The starting design is a helical minibinder of 76 residues, modelled against an antitoxin from the Bacteroidota/Chlorobiota group.

Target: MNPDIKTWLYDILQSINEIDSYYVDRPRIFADYQNDIMIKRAIERNIEIIGEAVNRILKEDKDFQINNARQIIGTRNRIIHGYDRVSDDMIWSIVINHLPKLKIEVEQLLGE

Starting binder: SEIEELFKEAFRIAREMEDEEEAEEAIDFIISLYILADENEEEVESLLRRFLENPGALSELMKELEKLEEREEERQ

Folding the sequences together gives this model.
């Protein structure tokens, strides 16, 4: 595997694990997420890192297979360029529905 | 805006779906529409309203989404 791609896959995994660490002792409830500014900023930061890493992988190898890459990159772009009233719903949906699958996918690619 | 309210309602419905696989497909559909909305507002709103009227018709709506994604790729 290209060593730069491997590095970016590790960046993705680290950011997902950081988000998971926020929920070790608390439930995953959308309303709680919406009302907790510290968690929102921390998750936004980690989604930006994940989306940038996915973007760099695809720039290096456009045929690299990452499920939901468009949705992840699109979410990062919304955080940077145009946060709106739908952004909470979109970010939360990525966290709950896409990141667990992405974690498994990245772990398999890294042989972990 | 009105389309923002439609999106918020669509996400809420998808989060409340009992079937995990159906919920995942609905979320993917809604996120894909949201990404396309800036340059395809009328088509996105139409698909979003159809989802809200009948969330169980997702298979048919996904085919329509694929056509819209294909047209957007050709513009790039």
């Amino acid at each position: 595997m290209n060593p730069d791609i491997k590095t970016w896959l590790y960046d993705i995994l680290q950011s997902i694990n950081e988000i998971d660490s926020y929920y070790v002792d608390r439930p995953r409830i959308f309303a709680d997420y919406q009302n907790d500014i510290m968690i929102k900023r921390a998750i936004e930061r980690n989604i930006e890192i994940i989306g940038e890493a996915v973007n760099r992988i695809l720039k290096e190898d456009k045929d690299f297979q990452i499920n939901n890459a468009r949705q992840i990159i699109g979410t990062r772009n919304r955080i940077i360029h145009g946060y709106d009233r739908v952004s909470d719903d979109m970010i939360w949906s990525i966290v709950i529905n896409h990141l667990p699958k992405l974690k498994i996918e990245v772990e398999q690619l890294l042989g972990e | 805006s009105e389309i923002e309210e439609l999106f918020k309602e669509a996400f809420r419905i998808a989060r409340e779906m009992e079937d995990e696989e159906e919920a995942e497909e609905a979320i993917d559909f809604i996120i894909s529409l949201y990404i396309l909305a800036d340059e395809n507002e009328e088509e996105v709103e139409s698909l979003l309203r159809r989802f809200l009227e009948n969330p169980g018709a997702l298979s048919e709506l996904m085919k329509e989404l694929e056509k819209l994604e294909e047209r957007e790729e050709e513009r790039q």

The binder's first helix lies against target Phe30 and the stretch from Asp84 to Ser93. Its second helix runs from target Lys101 past Gln71 to Arg78, and its fourth reaches target Arg70.

All structures and binding changes here are modelled and scored by computer, not measured. Each round mutates the template, meaning the best design so far.

## Round 1: R15E

What does reversing a charge in helix 1 with R15E do? Predicted affinity decreases sharply. Binder Arg15 rests against target Phe30, whereas the variant has no reliable placement. Glutamate may be repelled by nearby target Asp89.

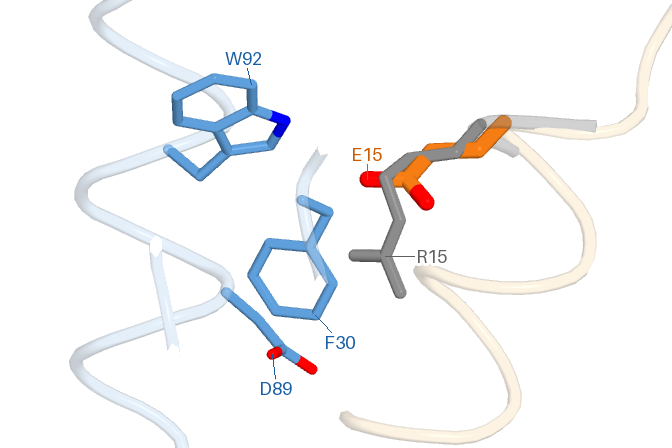
R15E laid onto the template's pose, with the old side chain gray, the new one orange, and target Phe30, Asp89 and Trp92 blue. Only one of the repeated predictions is pictured each time, with dashes for its possible hydrogen bonds; the description keeps to bonds found in a majority of the models.

## Round 2: S32D and E69M

How do S32D in helix 2 and E69M in helix 4 fare together? The pair ranks better and becomes the template. Binder Asp32 keeps serine's hydrogen bond to target Gln71 and adds a salt bridge to target Arg70. Binder Met69 lies against that arginine, whose bridges to positions 69 and 73 disappear. The relocated bridge may help, but neither mutation is tested alone.

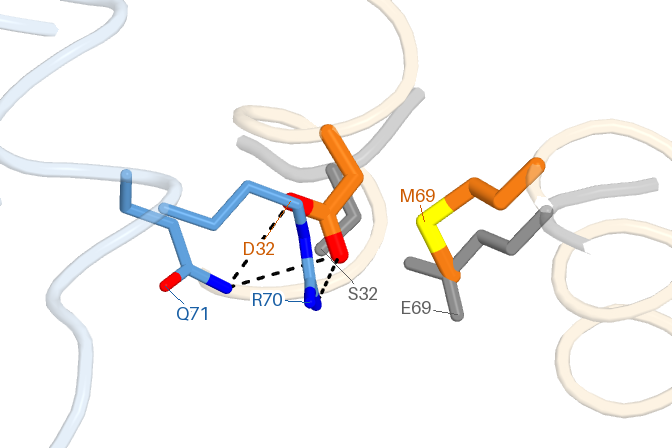
S32D and E69M with target Arg70 and Gln71.

## Round 3: M69D

What if M69D puts an acid back in helix 4? The design ranks worse, so Met69 stays. Aspartate replaces methionine's packing with a salt bridge to target Arg70, which may have little use for another acid besides binder Asp32.

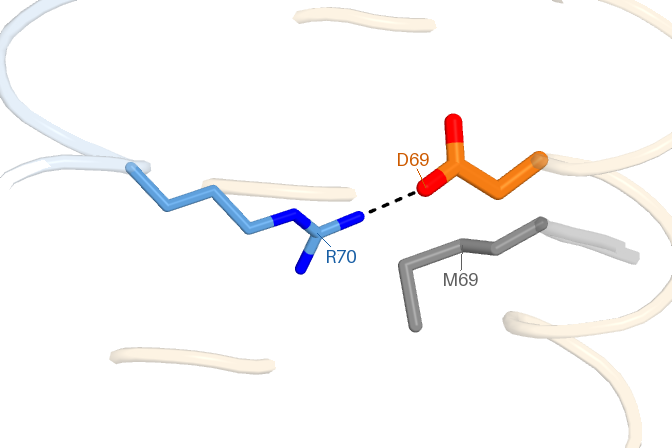
M69D with target Arg70.

## Round 4: R15L and I27G

What follows from R15L together with I27G in helix 2? The combination is predicted to be very harmful, leaving no dependable pose. In the template, Arg15 touches target Phe30 and pairs with target Asp89, while Ile27 grazes target Ser93 and Asn97. Losing the charge could matter, as could glycine loosening the helix.

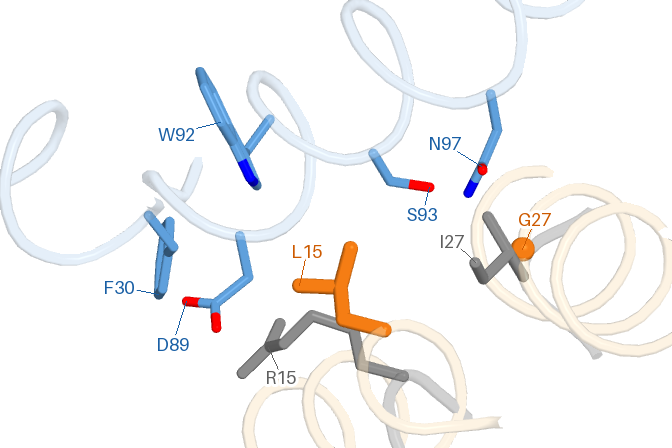
R15L and I27G with target Phe30, Asp89, Ser93 and Asn97.

## Round 5: I27S

How does the small, polar substitution I27S compare? Predicted affinity is about unchanged, and the template keeps Ile27. Serine trades faint contacts for a hydrogen bond to target Asn97, and some packing appears elsewhere, without a clear net benefit.

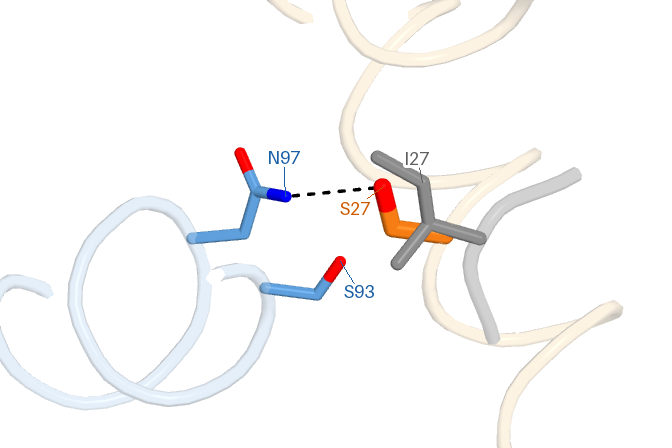
I27S with target Ser93 and Asn97.

## Round 6: Y34Q and D38E

Further along helix 2, what do Y34Q and D38E do? The variant is inferior by the score. Binder Tyr34 lies against target Arg78, Ser87 and Met90; glutamine hydrogen-bonds to the first two but packs only against the third. Binder Glu38 merely brushes target Arg78, losing aspartate's salt bridge. Either loss could be responsible.

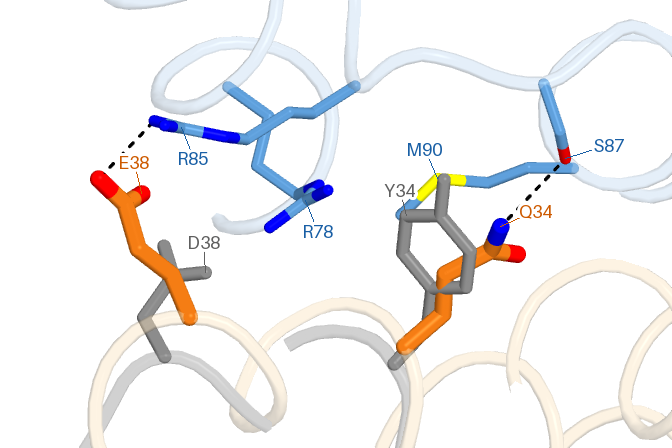
Y34Q and D38E with target Arg78, Ser87 and Met90.

## Round 7: D28K and D32Q

Suppose D28K and D32Q replace two acids in helix 2: what happens? The design ranks far worse and cannot be placed reliably. Binder Asp28 normally hydrogen-bonds to target His98, and binder Asp32 engages target Arg70 and Gln71. A more positive surface probably suits this basic patch poorly.

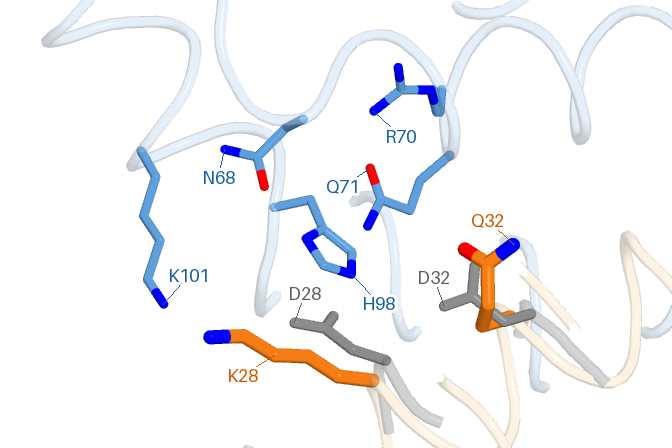
D28K and D32Q with target Arg70, Gln71, His98 and Lys101.

## Round 8: I27Q

What does a longer polar side chain bring in I27Q? Predicted affinity increases, and Gln27 joins the template. Where isoleucine hardly reaches target Ser93 and Asn97, glutamine hydrogen-bonds to both and rests against the serine. Its length and amide group plausibly let it span two partners, where Ser27 bonds to one.

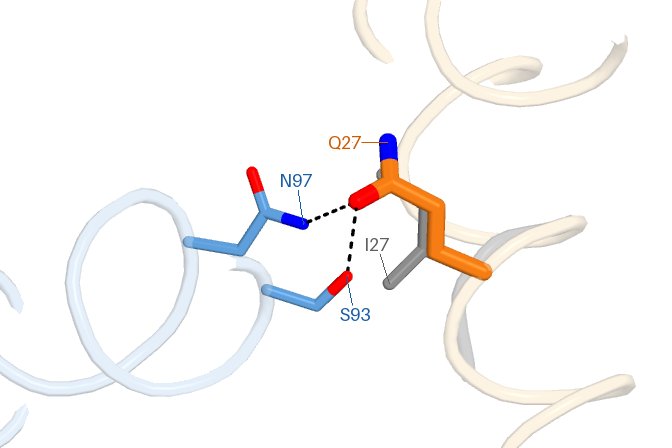
I27Q with target Ser93 and Asn97.

## Round 9: F11Y

How does adding a hydroxyl in helix 1 with F11Y affect the design? It is predicted to be strongly harmful. Binder Phe11 sits against target Asp89 and Met90, but no convincing complex emerges with tyrosine. The hydroxyl may lack room or a suitable partner.

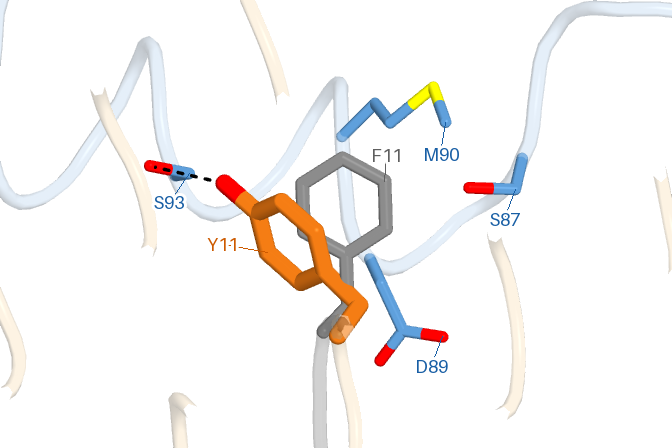
F11Y with target Ser87, Asp89, Met90 and Ser93.

## Round 10: D28Q

What comes of swapping an acid for an amide with D28Q? Predicted affinity decreases greatly, and the pose becomes uncertain. Glutamine could in principle keep the hydrogen bond to target His98, so aspartate's charge or shorter reach seems important.

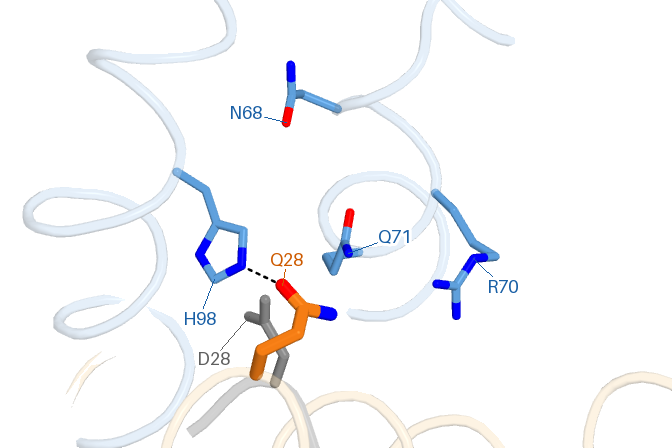
D28Q with target Asn68, Arg70, Gln71 and His98.

## Round 11: R15G

Where does R15G, which removes a side chain, rank? It ranks far worse, with no trustworthy placement. Glycine can neither cover target Phe30 nor pair with target Asp89. Every Arg15 replacement gives up that pairing, suggesting a shared cause.

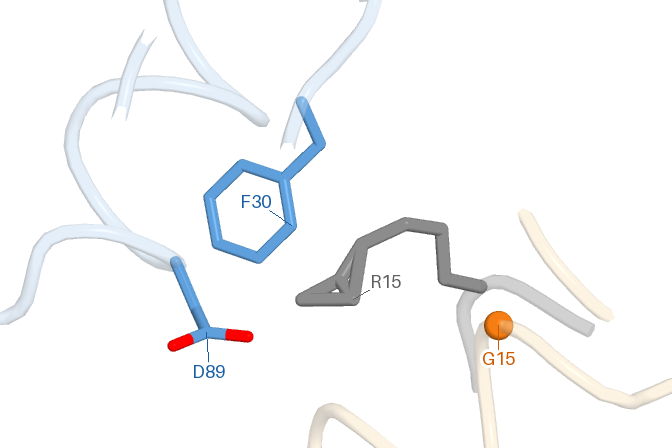
R15G with target Phe30 and Asp89.

## Round 12: K8S

What about removing another positive charge from helix 1 with K8S? The mutation is predicted to be harmless, ranking about level, and is not kept. Lysine and serine both only skim target Asp89, so there is apparently little to lose.

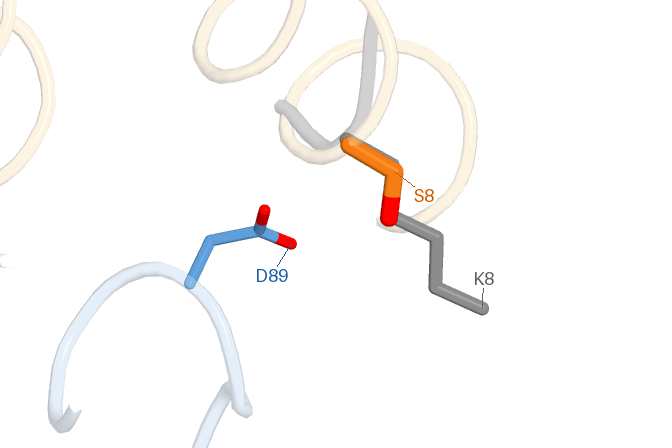
K8S with target Asp89.

## Round 13: Q27F

How does an aromatic ring fare in Q27F? By the score, it is far inferior. Phenylalanine still touches target Ser93 and Asn97 but loses both hydrogen bonds, probably covering polar groups without satisfying them.

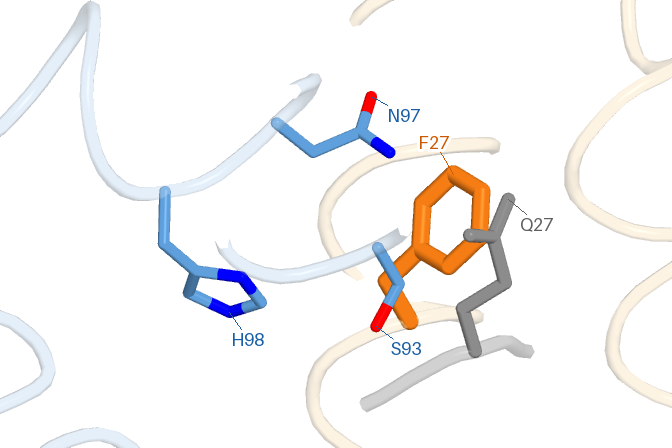
Q27F with target Ser93, Asn97 and His98.

## Round 14: D28Y and I35K

What results from combining D28Y and I35K in helix 2? Predicted affinity decreases steeply, and no reliable pose remains. Tyrosine replaces the acid bonded to target His98, while lysine brings charge where binder Ile35 meets target Gly74 and Met90. Round 10 suggests that losing Asp28 could suffice, so lysine's share is unknown.

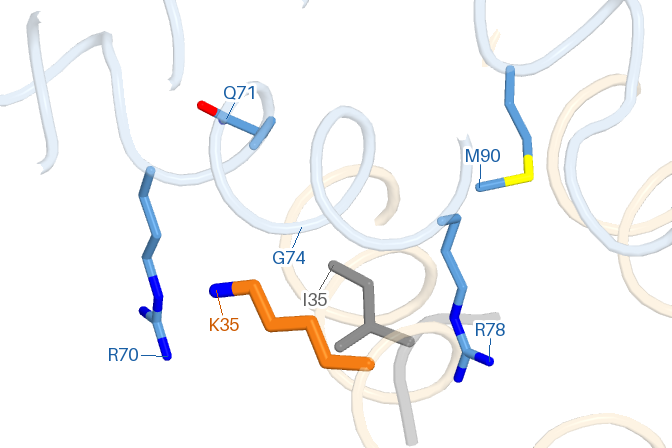
I35K with target Arg70, Gly74, Arg78 and Met90.

## Round 15: Q27Y

What does a ring bearing a hydroxyl do in Q27Y? The variant ranks far worse than the template. Tyrosine lies against target Ser93 and Asn97 without glutamine's hydrogen bonds. Since isoleucine also lacks them and is tolerated, ring bulk may add to the cost.

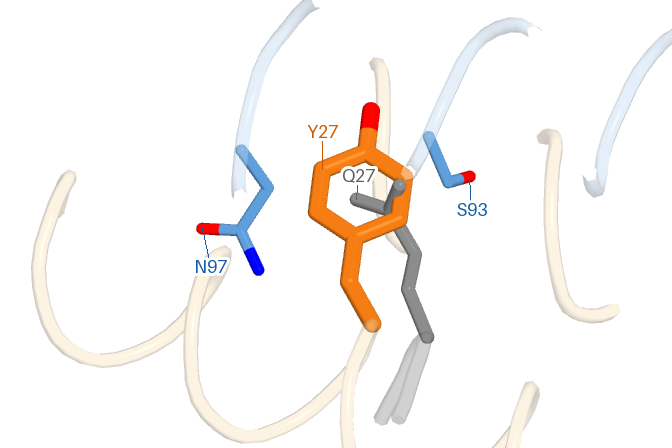
Q27Y with target Ser93 and Asn97.

## Round 16: I35L

What is the effect of moving a side-chain branch with I35L? It is predicted to be helpful, and Leu35 enters the template. Leucine keeps the contact with target Gly74 but loses that with target Met90. Meanwhile, binder Glu4 and Phe7 gain contacts with target Val86, and binder Glu5 pairs with target Arg85. The local contacts do not explain the gain; perhaps helix 1 settles more closely.

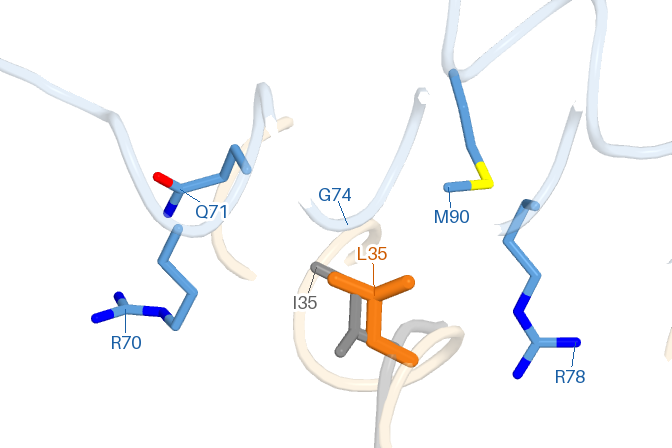
I35L with target Gln71, Gly74 and Met90.

## Round 17: L35E

How does an acid at the same site, L35E, compare? It ranks worse, so Leu35 stays. Glutamate still meets target Gly74 and adds a salt bridge to target Arg78. However, binder Lys8 loses its bonds to target Arg85 and Asp89, and binder Asp32 loses its bond to target Gln71. These losses may outweigh the new bridge.

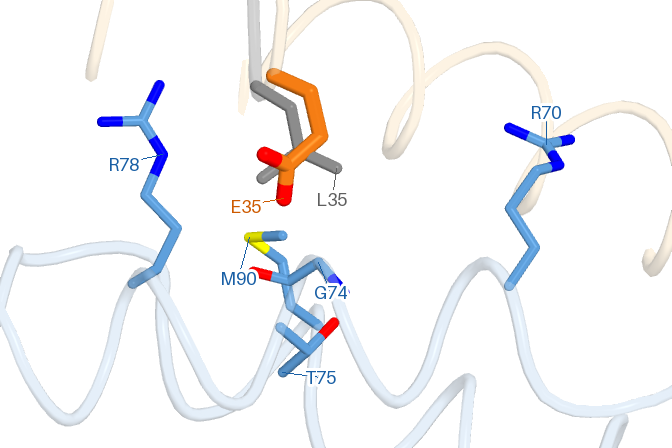
L35E with target Gly74, Arg78 and Met90.

## What the predictions favor

The best design carries S32D, E69M, I27Q and I35L. It ranks far better than the start, and its interface is modelled with confidence.

Final binder: SEIEELFKEAFRIAREMEDEEEAEEAQDFIIDLYLLADENEEEVESLLRRFLENPGALSELMKELEKLMEREEERQ

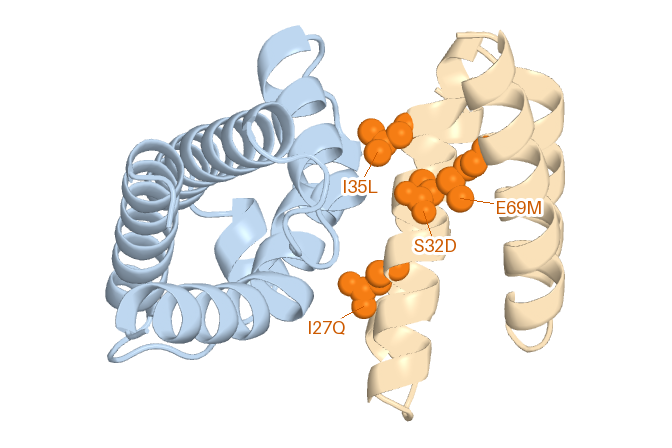
The final complex, with the target pale blue, the binder pale orange and the side chains that differ from the start as orange spheres.

On binder helix 1, the predictions favor phenylalanine at 11, against target Val86, Asp89 and Met90, and arginine at 15, reaching target Phe30 and Asp89. Position 8 tolerates serine.

On helix 2, they favor glutamine at 27 for target Ser93 and Asn97, aspartate at 28 for target His98, and leucine at 35 over target Gly74. Binder Asp32, Tyr34 and Asp38 appear to suit target Arg70 and Arg78, though they are tested only in paired mutations. On helix 4, methionine is preferred to aspartate at 69, although it makes no clear contact in the final model.

The changes to avoid are replacing binder Arg15 or Asp28, adding a hydroxyl at 11 and placing an aromatic ring at 27. Glutamate at 35 and aspartate at 69 also lower predicted affinity, even though each forms a salt bridge.